The target is L-2,4-diaminobutyric acid acetyltransferase from the TACK group.

Target sequence: MSQITFSKPTVSDGKEIFRLVRENPPLDENSEYFYLLLCHHFSETCVVAKQNSQVVGFITGYVPPNEEKTLFVWQAAVSPKLRGKGIAAKMLYSILQRENLRNFEFVEATLAPSNKSSYSFLISFANDLGTNFTKSPLFTKDKFGESKHEEEELIRIGPFKTQKLVEVFA

Starting nanobody, numbered sequentially along the chain: QVQLVESGGGLVQAGDSLRLSCAASGRTTTLVLLGWFRQAPGKERERVASINDLTGSTDYADSVKGRFTISRDNAKRTLYLQMNTLKPEDTAVYYCAALNMAGRLYWGQGTQVTVSS

Predicted structure:
Amino acid sequence: MSQITFSKPTVSDGKEIFRLVRENPPLDENSEYFYLLLCHHFSETCVVAKQNSQVVGFITGYVPPNEEKTLFVWQAAVSPKLRGKGIAAKMLYSILQRENLRNFEFVEATLAPSNKSSYSFLISFANDLGTNFTKSPLFTKDKFGESKHEEEELIRIGPFKTQKLVEVFA
Amino acid sequence: QVQLVESGGGLVQAGDSLRLSCAASGRTTTLVLLGWFRQAPGKERERVASINDLTGSTDYADSVKGRFTISRDNAKRTLYLQMNTLKPEDTAVYYCAALNMAGRLYWGQGTQVTVSS
């Protein structure tokens, strides 16, 4: 089985991310254009996992205004055939390993309470980092005007520090 | 706790090949950097080869470049060291090492490789 690699997306990866979202219900679907914008403007805080030059996983995220040491994870998915192999954790950690992001102290996301698999992943990720996992209200159901969207709770992982891997075995 | 168990060591003749394996077992944690070290009698432990599990990048000590190859099977949670064209100076205890996301370093117990002339 060929090596899976992790890299910043390019704009051309946007369509592959869009495809993977559509193939992975129950992820909220956005316009393809939105993924092009994320790859264009926010490539530094996003990652694609590739196997044989195919996108097999992704994370989209950004740095919230006024939270300069926080990565906010917006969406994440791994191809169903490759789940349970630690790919999501490696994707997220690879973002945190980037030189300009290595001083981050927190990862955040919002999750609906029904999204048990994503909760399980984030709890495991916090444990792997040896740090705290906290949950608090953020977007209560009434904030979703005309939509019938489930509430979204804020998950916060941290504080943590990341190591510079190139130096550990030197 | 993660346990690393090496296997594949033994006594071989100069010029032979040998493949070491390192199996990871125990509590699941994401390993991000893995490698092989060795310690010959009377010498300090030295790095032989490493692999960055995020980028796939490998690095080798000069004394083994072109003869040894590190590789990883993530599905089996196994690290390999293919050792070709073995020399008596390769005689050592070989140790597997791995680093997780929290910065914790794990070591195996070691496997003896003896290369006779």

Every structure and outcome here is a computer prediction, plausible perhaps, but never measured.

## Step 1: Positions 35, 50 and 98

Q: The starting nanobody is our template. What happens on changing its glycine 35 to glutamine, serine 50 to glutamate and alanine 98 to leucine?

A: The variant ranks far worse and is discarded. Ser50 rests against the target's Phe169, which Gly35 and Ala98 only graze. With all three enlarged, no reliable pose emerges, perhaps because they crowd that ring.

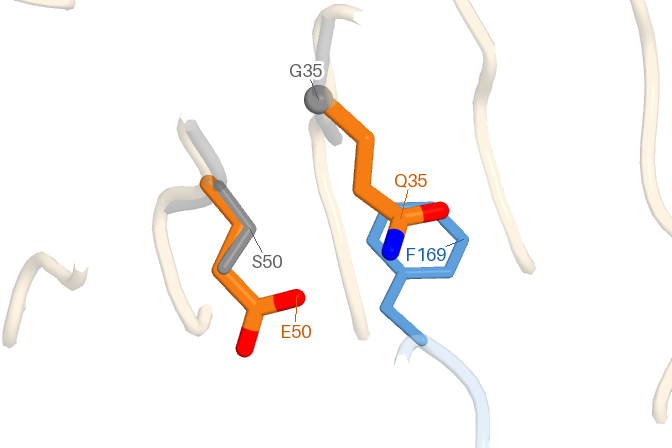
Serine 50 to glutamate and glycine 35 to glutamine, overlaid on the template's pose near target Phe169, with old side chains gray, new ones orange and target residues blue. Throughout, dashed lines are the polar contacts of just the one model drawn; some don't hold up in repeat predictions, and the text doesn't count them.

## Step 2: Three CDR1 positions

Q: What about threonine 29 to serine, leucine 33 to alanine and leucine 34 to methionine?

A: This is a predicted loss, so the template stays. Position 29 gives up its hydrogen bond to target Asp128, and the shortened residue 33 keeps target Phe169 but loses Val168. Met34 remains peripheral. Binder Arg27 gains a salt bridge to Asp128, while binder Ala102 loses its backbone hydrogen bond there.

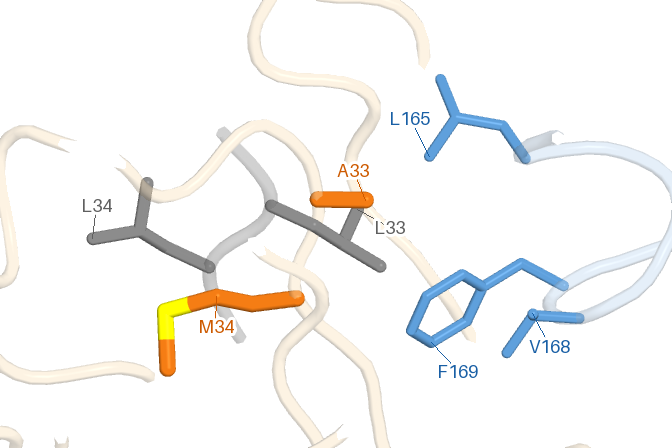
Leucine 33 to alanine and leucine 34 to methionine, with target Leu165, Val168 and Phe169.

## Step 3: Positions 30 and 34

Q: How do threonine 30 to isoleucine and leucine 34 to phenylalanine fare in CDR1?

A: The pair ranks better and becomes the template. Thr30 touches the target's Ala89 and Lys90 and hydrogen-bonds to Asp128, whereas Ile30 simply lies against Lys90, whose long carbon stem can suit a nonpolar neighbor. Phe34, like the leucine, hardly reaches target Phe169. These contacts do not explain the gain.

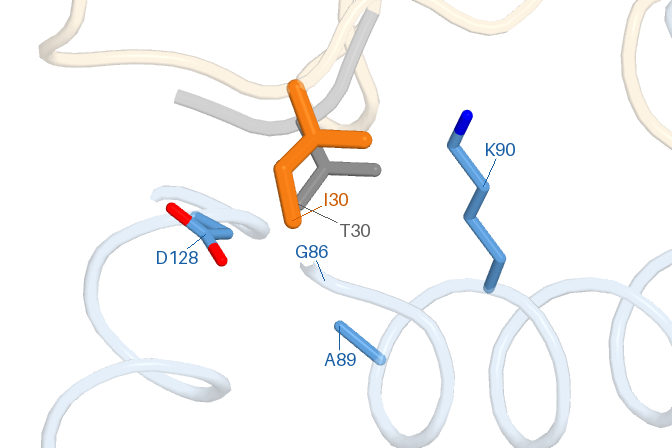
Threonine 30 to isoleucine, with target Ala89, Lys90 and Asp128.

## Step 4: Positions 54 and 101

Q: Suppose we change leucine 54 to glutamine in CDR2 and methionine 101 to leucine in CDR3?

A: The calculation strongly disfavors this, and we keep the template. Leu54 covers the target's Lys90, Tyr93 and Ser94, while Met101 nestles among Ala89, Tyr93, Phe125, Asp128 and Leu129. The variant finds no dependable pose. Glutamine may be too polar, or branched leucine may fit less well than flexible methionine.

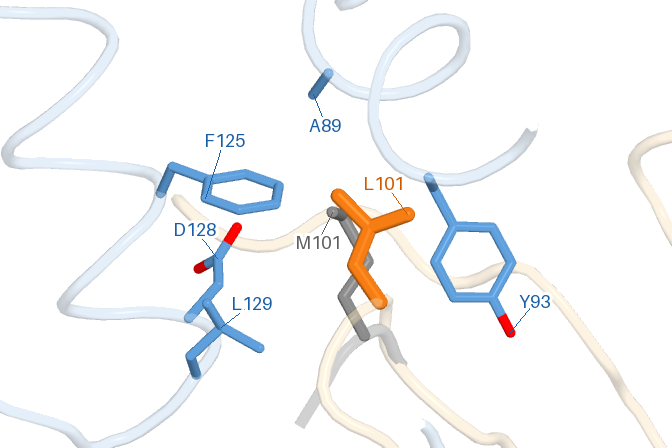
Methionine 101 to leucine, with target Ala89, Tyr93, Phe125, Asp128 and Leu129.

## Step 5: Two CDR3 positions

Q: What follows from leucine 99 to phenylalanine and glycine 103 to asparagine?

A: We get a predicted gain, and both replacements enter the template. Leu99 contacts target Val168, but the broader ring also reaches Gln163 and Leu165. Gly103 only brushes target Gln163, whereas the asparagine hydrogen-bonds to the backbone of Lys161 and Gln163. Either could help, although binder Arg47 loses a hydrogen bond to the backbone of target Phe169.

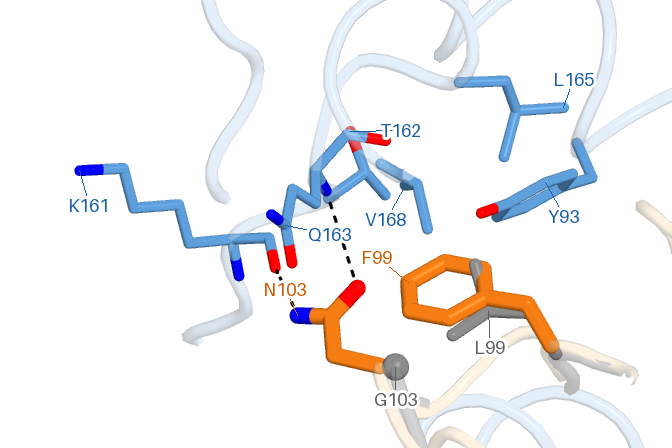
Leucine 99 to phenylalanine and glycine 103 to asparagine, with target Lys161, Gln163, Leu165 and Val168.

## Step 6: One position in each CDR

Q: And isoleucine 30 to threonine, asparagine 52 to aspartate and methionine 101 to phenylalanine?

A: This combination ranks far worse and is dropped. Phe101 keeps target Tyr93 but trades Ala89 and Asp128 for Gln97, Leu129 and Thr162. Binder Ala102 loses its backbone bond to Asp128, suggesting that the ring displaces the loop. Thr30 also leaves Asp128, for Tyr93, and position 52 stays marginal beside target Leu165.

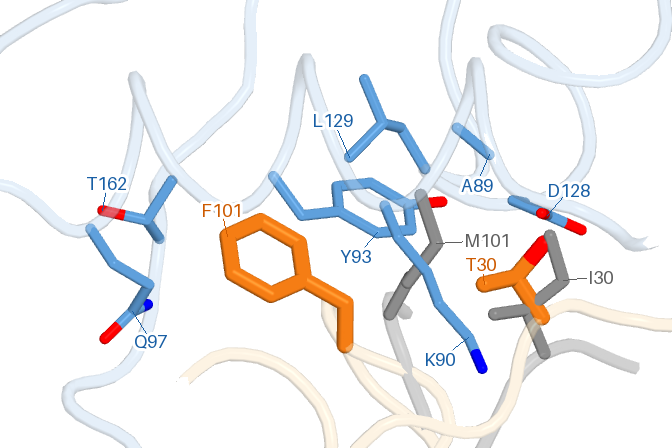
Methionine 101 to phenylalanine and isoleucine 30 to threonine, with target Ala89, Lys90, Tyr93, Gln97 and Asp128.

## Step 7: Positions 29 and 33

Q: On this template, what do threonine 29 to serine and leucine 33 to alanine do?

A: They are disfavored, and neither is kept. Thr29 now has no stable contact to lose, and serine merely skims target Lys90. Ala33 retains target Leu165 and Phe169 but lets go of Val168, and binder Ile30 slips off Lys90. New polar contacts from binder Arg27, Arg47 and the Leu54 backbone apparently do not compensate.

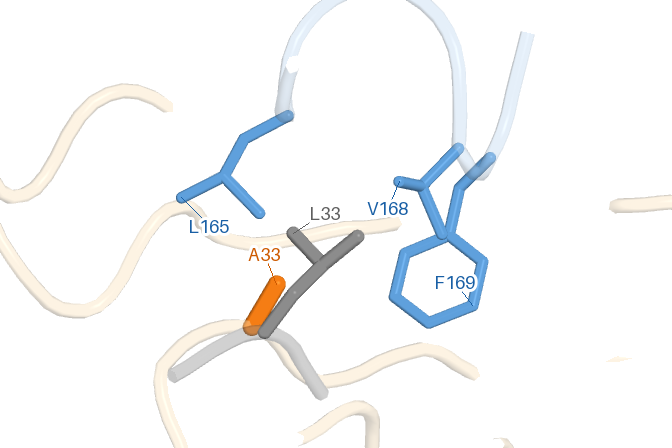
Leucine 33 to alanine, with target Leu165, Val168 and Phe169.

## Step 8: Positions 34 and 35

Q: What if we change phenylalanine 34 to methionine and glycine 35 to glutamate?

A: The predicted loss is large, leaving the template unchanged. Both original residues sit at the fringe of target Phe169, and the variant has no convincing pose. So little contact explains little, though glutamate would bring bulk and charge near a hydrophobic ring.

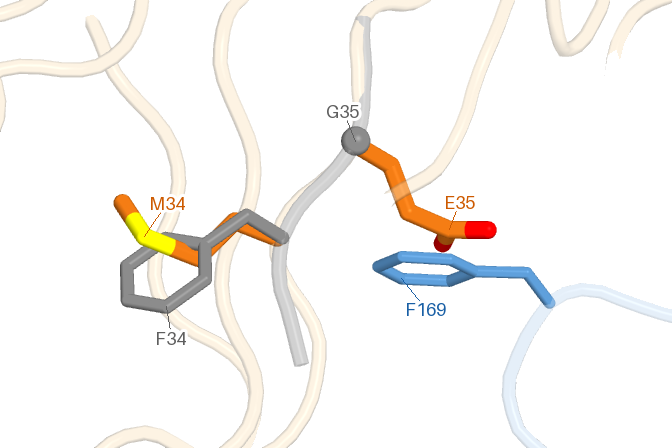
Phenylalanine 34 to methionine and glycine 35 to glutamate, overlaid on the template's pose near target Phe169.

## Step 9: Positions 32 and 33

Q: How does CDR1 respond to valine 32 to alanine and leucine 33 to alanine?

A: The design ranks far worse and is set aside. Val32 lies against the target's Tyr93 and Leu165, and Leu33 against Leu165, Val168 and Phe169. With both trimmed, no trustworthy pose remains. Ala33 keeps a pose in steps 2 and 7, so Val32 probably supplies important hydrophobic contact.

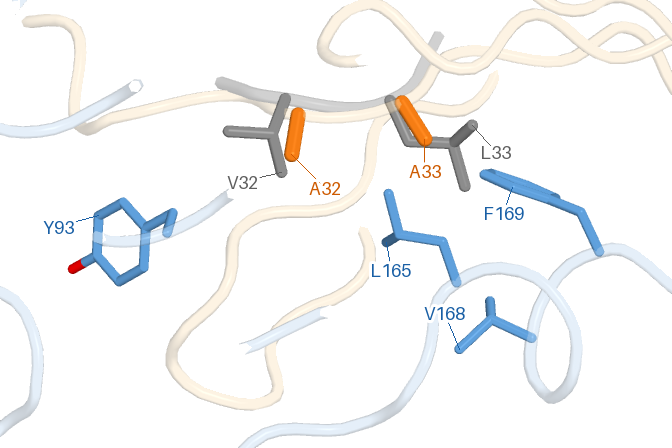
Valine 32 to alanine and leucine 33 to alanine, with target Tyr93, Leu165, Val168 and Phe169.

## Step 10: Positions 33, 50 and 100

Q: What comes of leucine 33 to alanine, serine 50 to lysine and asparagine 100 to aspartate?

A: The calculation favors this trio, making it the template. Lys50 keeps serine's contact with target Phe169 and adds hydrogen bonds to the backbone of Val166 and Val168, a natural role for its amino group. Ala33 largely withdraws from the target, possibly making room, and position 100 still only grazes target Tyr93. Binder Arg47 regains its bond to Phe169, which binder Phe99 now touches too. No single replacement can claim the credit.

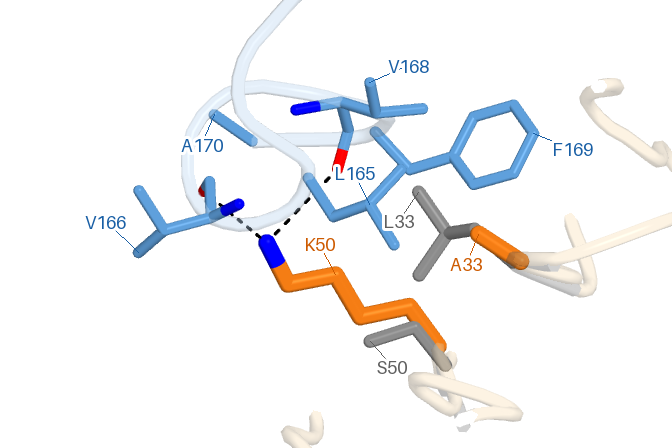
Serine 50 to lysine and leucine 33 to alanine, with target Leu165, Val166, Val168 and Phe169.

## Step 11: Positions 99 and 103

Q: Where do phenylalanine 99 to arginine and asparagine 103 to glycine leave us?

A: With a predicted loss, and the same template. Arg99 hydrogen-bonds to target Tyr93 and Gln163 and keeps Leu165 and Val168, but misses Phe169. Gly103 cannot make asparagine's bonds to the target backbone, and the arginine's new bonds seem not to cover these losses.

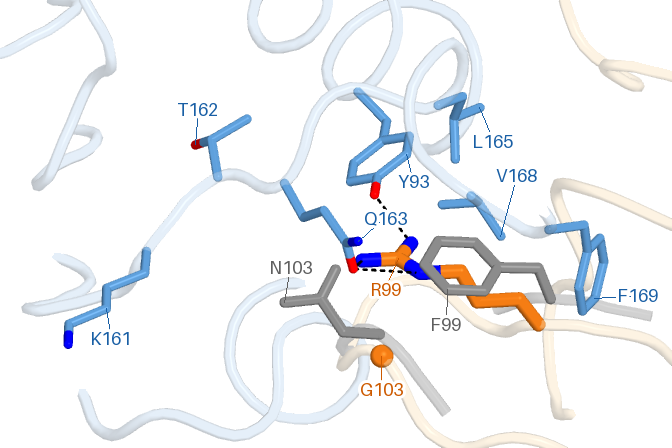
Phenylalanine 99 to arginine and asparagine 103 to glycine, with target Tyr93, Lys161, Gln163 and Phe169.

## Step 12: Positions 35 and 53

Q: What about glycine 35 to serine with aspartate 53 to glutamine?

A: The pair is heavily disfavored and goes no further. No credible pose appears. Asp53 in CDR2 forms a salt bridge with target Lys90 that neutral glutamine cannot reproduce, though even a small side chain at 35, near target Phe169, may share the blame.

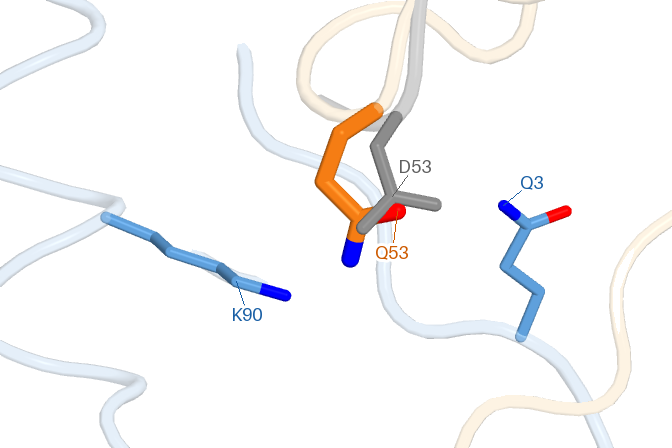
Aspartate 53 to glutamine, overlaid on the template's pose with target Gln3 and Lys90.

## Step 13: Positions 35, 50 and 97

Q: Suppose we try glycine 35 to arginine, lysine 50 to arginine and alanine 97 to glutamate?

A: This ranks far worse, so the template stands. The pose shifts, and Arg35 just brushes target Val168. Arg50 loses lysine's backbone bonds, while positions 50 and 97 and framework residues Phe37 and Arg47 all leave target Phe169. Large charged groups probably spoil the pocket around that ring.

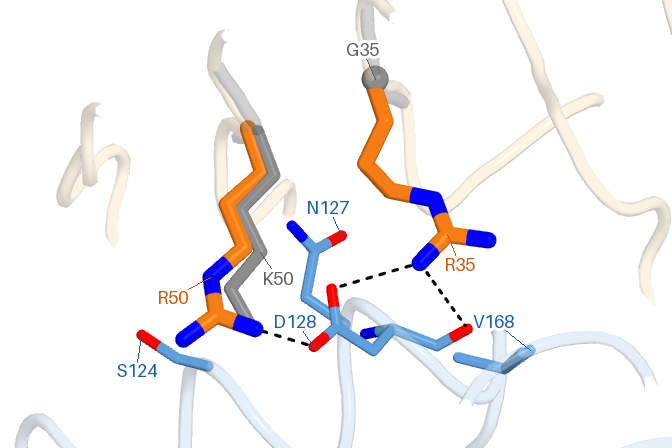
Lysine 50 to arginine and glycine 35 to arginine, with the template overlaid on the variant's pose near target Ser124, Asn127, Asp128 and Val168.

## Step 14: Positions 34 and 103

Q: How do phenylalanine 34 to methionine and asparagine 103 to glycine work together?

A: They bring a large predicted loss and are not retained. The bonds from position 103 to the backbone of target Lys161 and Gln163 vanish again. Residue 34 scarcely touches target Phe169 either way, so any cost there may arise within the nanobody's own fold.

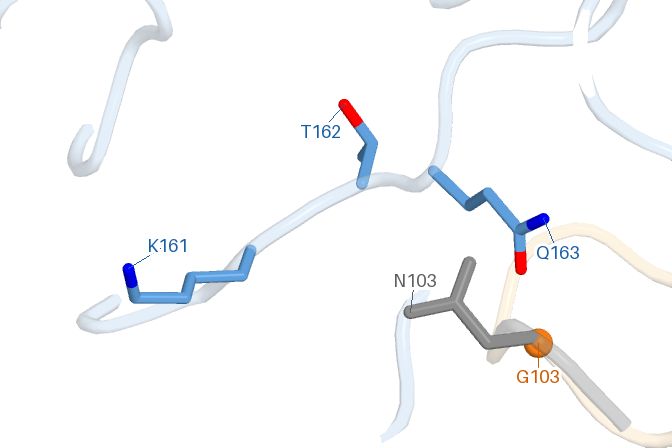
Asparagine 103 to glycine, with target Lys161, Thr162 and Gln163.

## Step 15: Positions 33 and 53

Q: What happens with alanine 33 to threonine and aspartate 53 to arginine?

A: The calculation strongly disfavors the variant, and the template holds. No reliable pose is found. Arginine would replace the salt bridge to target Lys90 with repulsion between positive charges. Threonine also adds bulk where alanine only skims target Leu165 and Phe169.

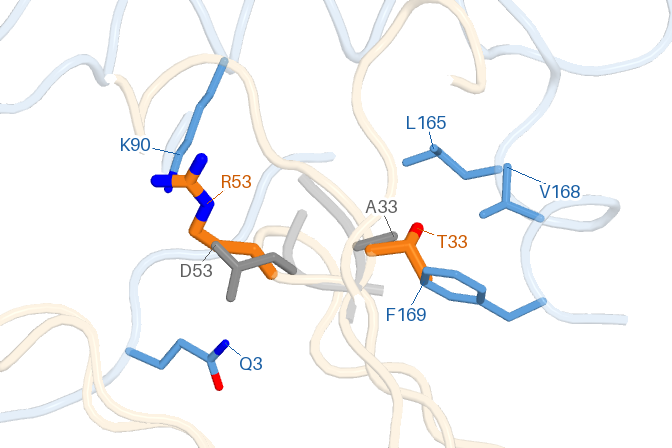
Alanine 33 to threonine and aspartate 53 to arginine, overlaid on the template's pose with target Lys90, Leu165 and Phe169.

## Step 16: Positions 50 and 102

Q: And lysine 50 to serine with alanine 102 to glycine?

A: The variant ranks worse and is not adopted. Ser50 still meets target Phe169 but lacks lysine's bonds to Val166 and Val168. Gly102 preserves the backbone bond to target Asp128 yet loses contact with Leu129. Either loss could matter.

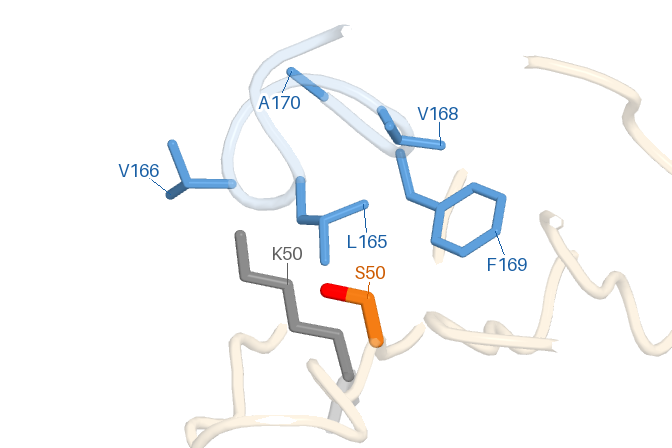
Lysine 50 to serine, with target Val166, Val168 and Phe169.

## What this target wants

The best design comes from step 10 and carries Ile30, Ala33, Phe34, Lys50, Phe99, Asp100 and Asn103. It ranks far better than the start, with a confidently predicted interface.

Final sequence: QVQLVESGGGLVQAGDSLRLSCAASGRTTILVAFGWFRQAPGKERERVAKINDLTGSTDYADSVKGRFTISRDNAKRTLYLQMNTLKPEDTAVYYCAAFDMANRLYWGQGTQVTVSS

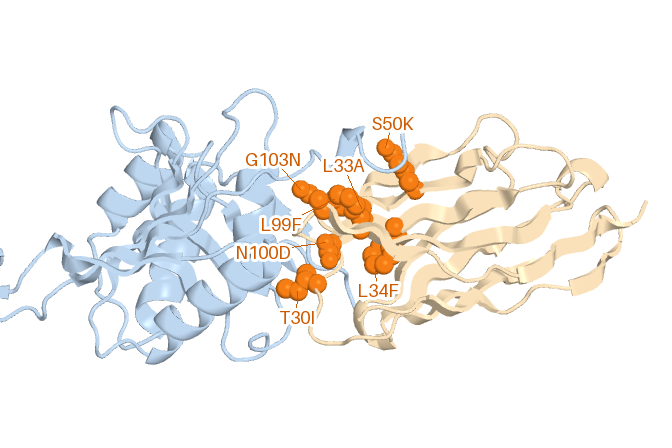
The final complex, with the target pale blue, the binder pale orange and side chains that differ from the start as orange spheres.

The predictions favor nonpolar cover for two target surfaces. On the helix bearing Lys90 and Tyr93, the binder supplies Ile30, Val32, Leu54 and a flexible Met101. Around target Leu165, Val168 and Phe169 it places aromatic Phe99, with Phe37, Ala97 and Leu105 also enclosing Phe169.

They also favor well-placed polar partners: an acid at binder position 53 for target Lys90, the binder's Ala102 backbone for target Asp128, and hydrogen-bond donors for the target's backbone from binder Arg47, Lys50 and Asn103.

Because replacements always come in groups, the cautions are inferences. In the binder, avoid any side chain at 35, loss of the acid at 53, trimming Val32, or exchanging Met101 for leucine or phenylalanine, since each appears only in designs that rank far worse. Alanine at 33 depends on its company and is favored only alongside Lys50 and Asp100.